Fitting an antibody Fv to a transcription accessory protein

How can one binder satisfy opposite charges, exposed backbone and small hydrophobic patches all at once? That is the problem posed by this helix-and-loop site on a transcription accessory protein from Enterobacteriaceae. Every complex here is modeled, and every binding outcome is a prediction rather than a measurement.

Target sequence: MAQNIVAWRDENGQFQNRQQLLKVSRLGPKAFEQCAGFLRINHGDNPLDASTVHPEAYPVVERILAATQQALKDLMGNSSALRHLKAVDFTDEKFGVPTVTDIIKELEKTGPRSASGV

Starting Fv: VH: QVQLLQSGAELVRPGSSVKISCKASGYTFTNYSMHWVKQRPGQGLEWIGQIQPVSGGTHYNGNFRDKATLTADKSSSTAYMHLSSLTSEDSAVYFCARRNLKIGAFQYWGQGTLVTVSA VL: DIQMTQSPASLSVSVGETVTITCRASENIDDDLIWYQQKQGKSPQLLVYAASNLADGVPSRFSGSGSGTQYSLKINSLQSEDFGSYYCQHGYGYDDTFGAGTKLEIK

Binder residues are marked VH or VL, and unmarked residues belong to the target. Numbering runs sequentially along each chain.

At the start, VH R99 forms a salt bridge with D89, and VL D32 forms one with K86. VH Q52 hydrogen-bonds to V88 and T91, while VH L101 rests against A67, L85 and F90. Each mutant is built from and compared with the baseline, the best design so far.

What do VL G91S and VL Y94N do together?

Result: The pair is predicted to be damaging. The VL S91 backbone hydrogen-bonds to K86, but VL N94 only grazes V97, where tyrosine packed. VH N31 also loses its bond to the A66 backbone.

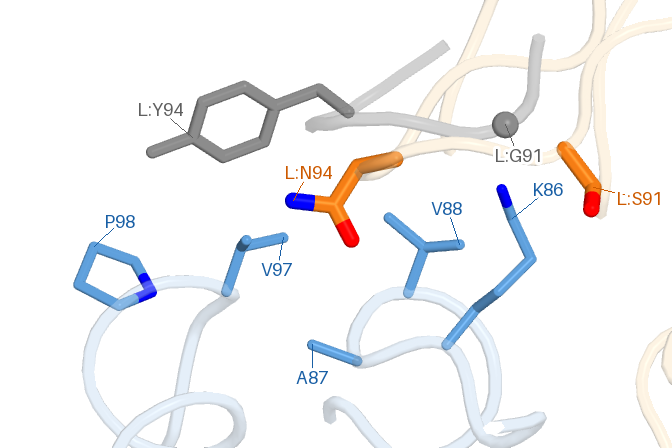
VL G91S and VL Y94N near K86, V88 and V97, with old side chains gray, new ones orange and target residues blue. Here and below, any dashes link polar atoms that lie close in one sampled model; only those that persist from model to model count as bonds in the text.

How does VH N31S fare with VL G91F?

Result: This mutant is predicted to be damaging. Phenylalanine adds packing against K86 and V88, but VH S31 lets go of A66 and A67. VH S33 and VH H35 lose their hydrogen bonds to D89, and these losses may outweigh the gain.

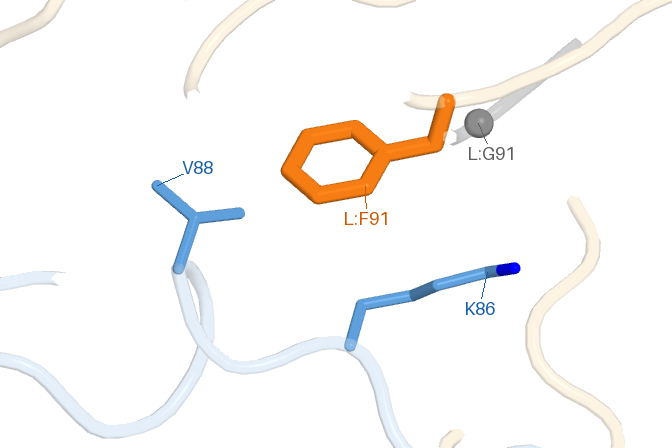
VL G91F beside K86 and V88.

What follows from VH R99W and VH L101N?

Result: A damaging effect is predicted. The pose shifts, and tryptophan lies against H84 and K86 but cannot replace the salt bridge to D89. Asparagine hydrogen-bonds to D89 while giving up A67. A neutral bond may be a poor substitute for a charge pair.

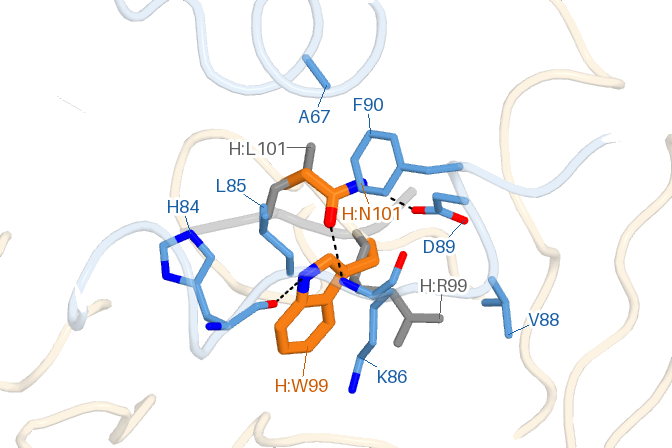
VH R99W and VH L101N among H84, K86, D89 and F90.

What if VH Q52K, VH K102L, VH G104Y and VL Y94L are combined?

Result: The set is predicted to be damaging. In a shifted pose, VH Y104 reaches K86 and D89, and VL L94 meets V88 instead of V97. VH K52 lacks glutamine's D89 packing and T91 backbone bond, while VH L102 stays peripheral. No single cause can be separated out.

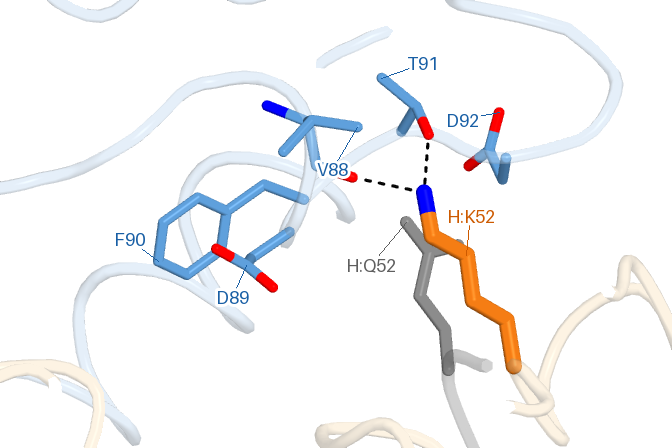
VH Q52K near V88, D89 and T91.

How do VH H59F and VL G91L affect the design?

Result: They are predicted to be severely damaging. The histidine lay against V88 and the glycine skimmed K86, but the mutant cannot be placed reliably, so contacts offer no explanation.

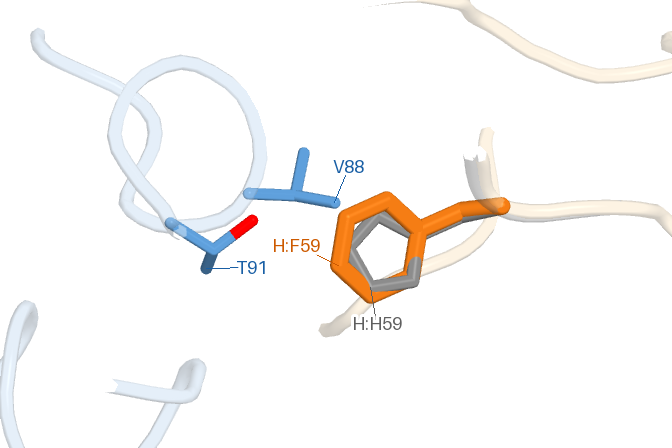
VH H59F near V88 and T91, overlaid on the baseline pose.

What about VH K102S with VL Y94V?

Result: This too is predicted to be damaging. Valine keeps the V97 contact, and serine, like lysine before it, hardly reaches the target. The VH N31 bond to A66 disappears, but the local contacts explain little.

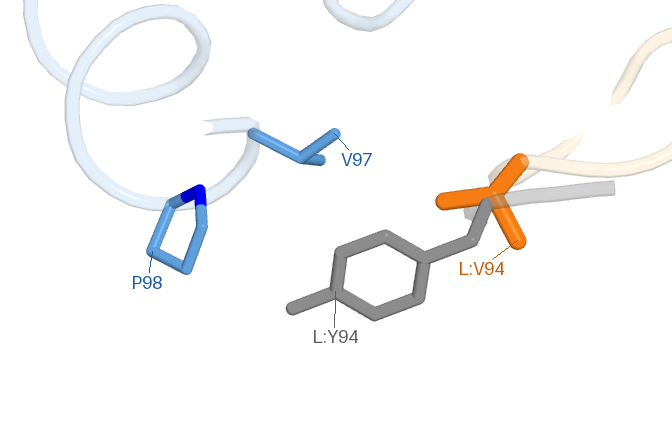
VL Y94V beside V97 and P98.

What happens when VH S55N accompanies VL Y94N?

Result: The combination is predicted to be advantageous and becomes the baseline. VH N55 bonds to the T91 backbone, where serine had no lasting contact, and VL N94 settles against V88 instead of V97. Backbone bonds to A66 and D89 are lost, while one to K86 appears. The longer reach of VH N55 may help, though it is not tested alone.

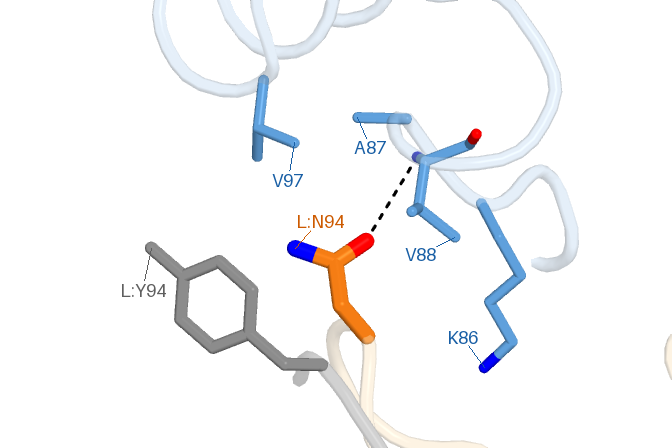
VL Y94N near V88 and V97, with the earlier binder overlaid on the mutant's pose.

Where do VH Q52N and VH G104S lead?

Result: The prediction is strongly damaging, and no dependable pose emerges. VH Q52 linked R63, T91 and the V88 backbone. A shorter amide may not span them, or the VH loop may need glycine's flexibility.

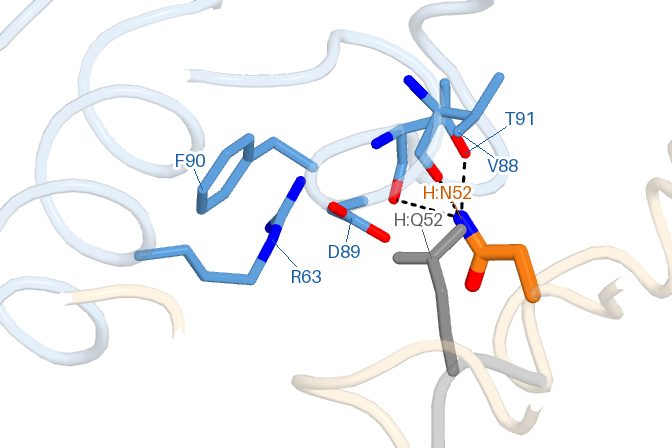
VH Q52N among R63, V88 and T91.

What is the effect of VH N55Y and VL D30K?

Result: These substitutions are predicted to be damaging. Tyrosine spreads over T91, D92 and E93 and still bonds to T91, though no longer to its backbone. VL K30 replaces a salt bridge to R83 with a like charge, a plausible cost.

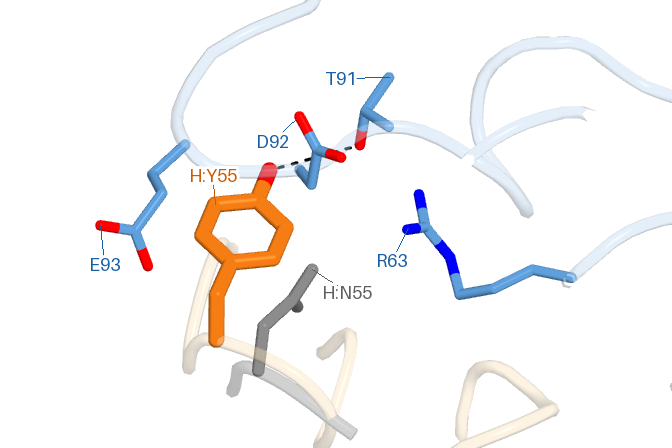
VH N55Y beside T91, D92 and E93.

How do VH Y32F, VH K102E, VH I103T and VL G91S perform?

Result: The group is predicted to be advantageous, and all four carry forward. VH F32 keeps the A67 packing without tyrosine's hydrogen bond, and the VH T103 backbone gains a bond to H84. VH E102 remains peripheral, and VL S91 retains the backbone bond to K86. Credit belongs to the set.

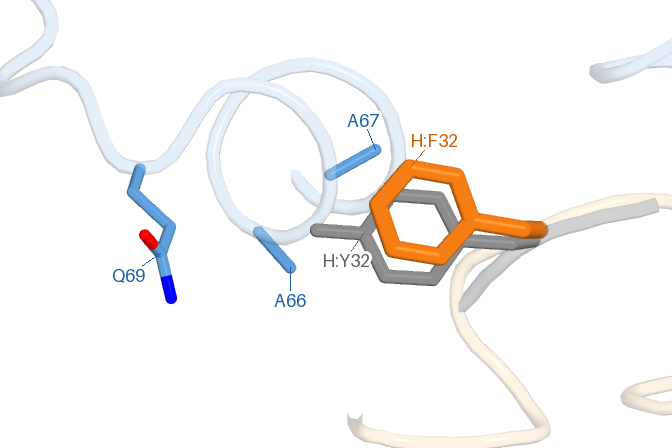
VH Y32F near A66 and A67.

What comes of VH N31S with VH E102Y?

Result: A severely damaging effect is predicted. Tyrosine newly engages T68, Q70 and A81, yet serine loses A66 and VH Q52 loses its bond to R63. The added contacts apparently cannot make up for those lost.

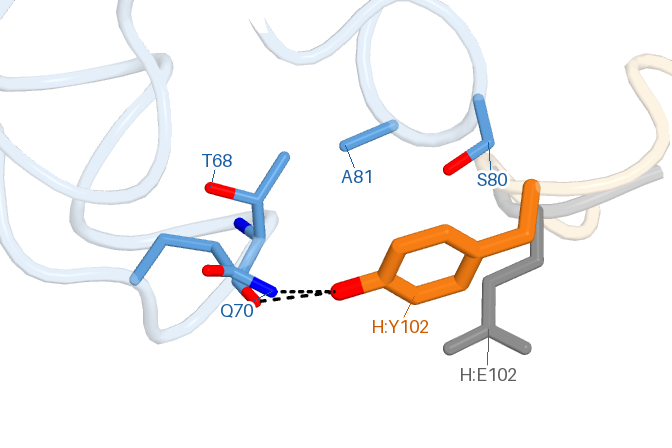
VH E102Y near T68, Q70 and A81.

How does the design respond to VH H59Q and VL N94L?

Result: The change is predicted to be damaging. Glutamine keeps histidine's contact with V88 but not with T91, and leucine touches V97 as asparagine did. Hydrogen bonds from VH S33 to D89 and VH N55 to T91 also go, suggesting a looser fit along this stretch.

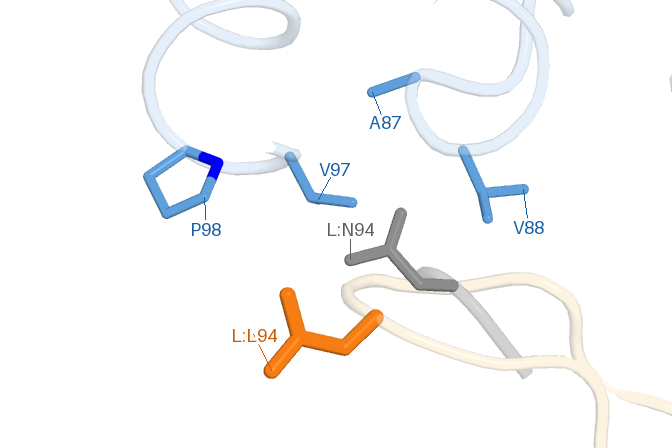
VL N94L near V88 and V97.

What do the neighboring substitutions VH V54Q and VH N55T do?

Result: Together they are predicted to be damaging. Glutamine only brushes R63, as valine did, while threonine trades the T91 backbone bond for packing against R63 and D92. VH Q52 loses contacts with R63, D89 and the T91 backbone, so the cost may be indirect.

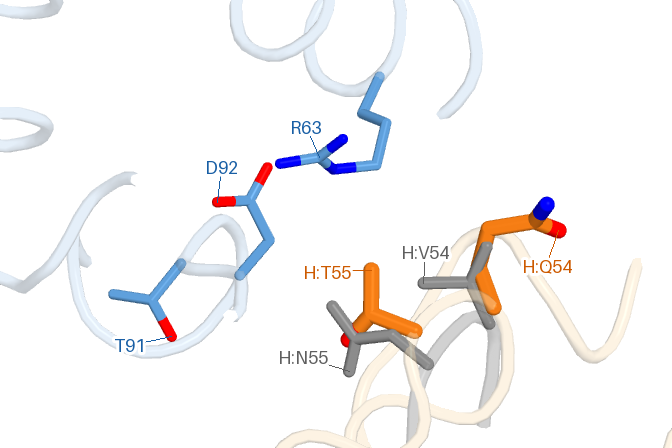
VH V54Q and VH N55T beside R63, T91 and D92.

What if VH S33A is paired with VL S91Q?

Result: This mutant is predicted to be advantageous and takes over as baseline. Alanine stays against D89 without serine's hydrogen bond, and glutamine exchanges a backbone bond to K86 for packing along K86 and V88. VH V54 and VH L101 gain packing too, so a closer fit may outweigh two lost bonds to the T91 backbone.

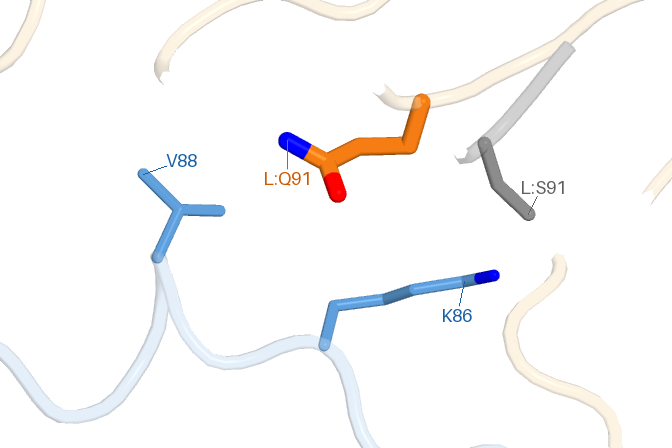
VL S91Q near K86 and V88, with the earlier binder overlaid on the mutant's pose.

How do VH Q50I and VH Q52Y compare with the baseline?

Result: They are predicted to be highly damaging. Isoleucine cannot make glutamine's hydrogen bonds to D89 and the V88 backbone. Tyrosine keeps bonds to V88 and T91 but drops R63. Covering the charge of D89 with a nonpolar side chain is probably costly.

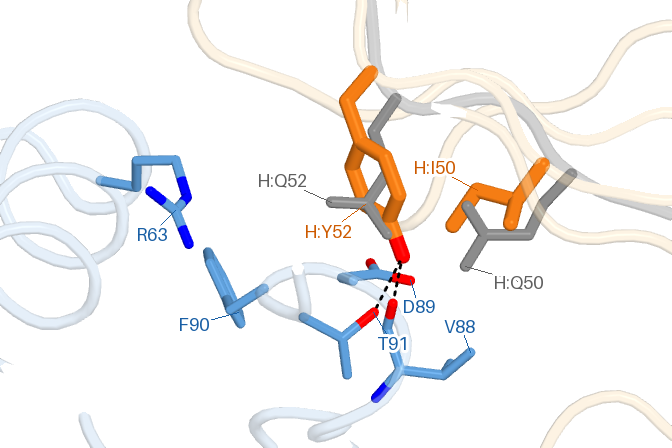
VH Q50I and VH Q52Y among R63, V88, D89 and T91.

What happens with VH Q52S and VL N94D?

Result: The pair is predicted to be severely damaging. As the pose shifts, serine bonds to the D89 backbone instead of R63, V88 and T91, and VH Q50 loses its D89 bond. VH N31 and VH F32 leave A67, while VL D94 remains marginal. Serine may be too short to maintain the network.

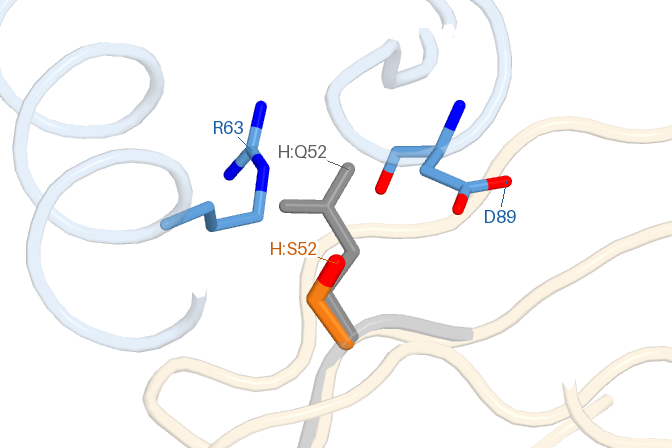
VH Q52S near R63 and D89, with the earlier binder overlaid on the mutant's pose.

What do VH V54I and VH G104L bring?

Result: A strongly damaging outcome is predicted. Valine lay against R63, and glycine just reached H84 and K86. The mutant has no reliable pose, so crowding by the larger side chains is only a guess.

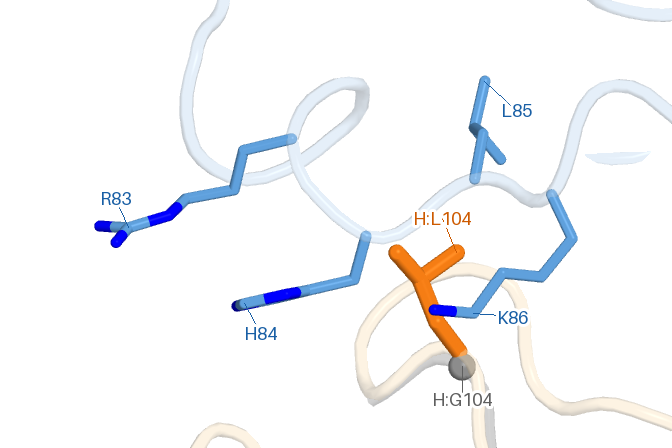
VH G104L near H84 and K86, overlaid on the baseline pose.

The best design carries VH Y32F, S33A, S55N, K102E and I103T, with VL G91Q and Y94N. Its interface is confidently modeled, and it is predicted to be far better than the start.

Final Fv: VH: QVQLLQSGAELVRPGSSVKISCKASGYTFTNFAMHWVKQRPGQGLEWIGQIQPVNGGTHYNGNFRDKATLTADKSSSTAYMHLSSLTSEDSAVYFCARRNLETGAFQYWGQGTLVTVSA VL: DIQMTQSPASLSVSVGETVTITCRASENIDDDLIWYQQKQGKSPQLLVYAASNLADGVPSRFSGSGSGTQYSLKINSLQSEDFGSYYCQHQYGNDDTFGAGTKLEIK

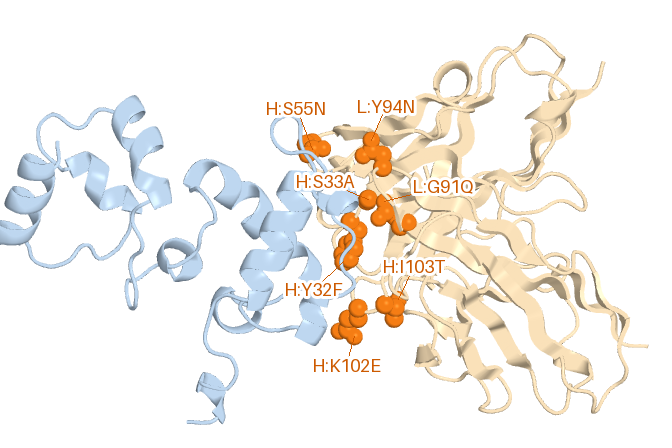
The whole final complex, with the target pale blue, the binder pale orange and side chains that differ from the start as orange spheres.

The predictions favor a polar center with close packing around it. D89 is served by the positive charge of VH R99 and by hydrogen bonds from VH H35 and VH Q50, while K86 pairs with acidic VL D32. Glutamine at VH 52 links R63, V88 and T91, asparagine at VH 31 holds the A66 backbone, and histidine at VH 59 meets V88 and T91. Nonpolar packing comes from VH F32 on A67, small VH A33 on D89, VH V54 on R63 and VH L101 on A67, T68, L85 and F90. VL Q91 lies along K86 and V88.

The predictions disfavor breaking salt bridges, replacing VH N31, Q50, Q52, N55 or H59, enlarging VH G104, and placing leucine or phenylalanine at VL 91. Each warning is an inference, because the substitutions came in groups. Overall, the models favor refining the fit while keeping the charge pairs and the glutamine network in place.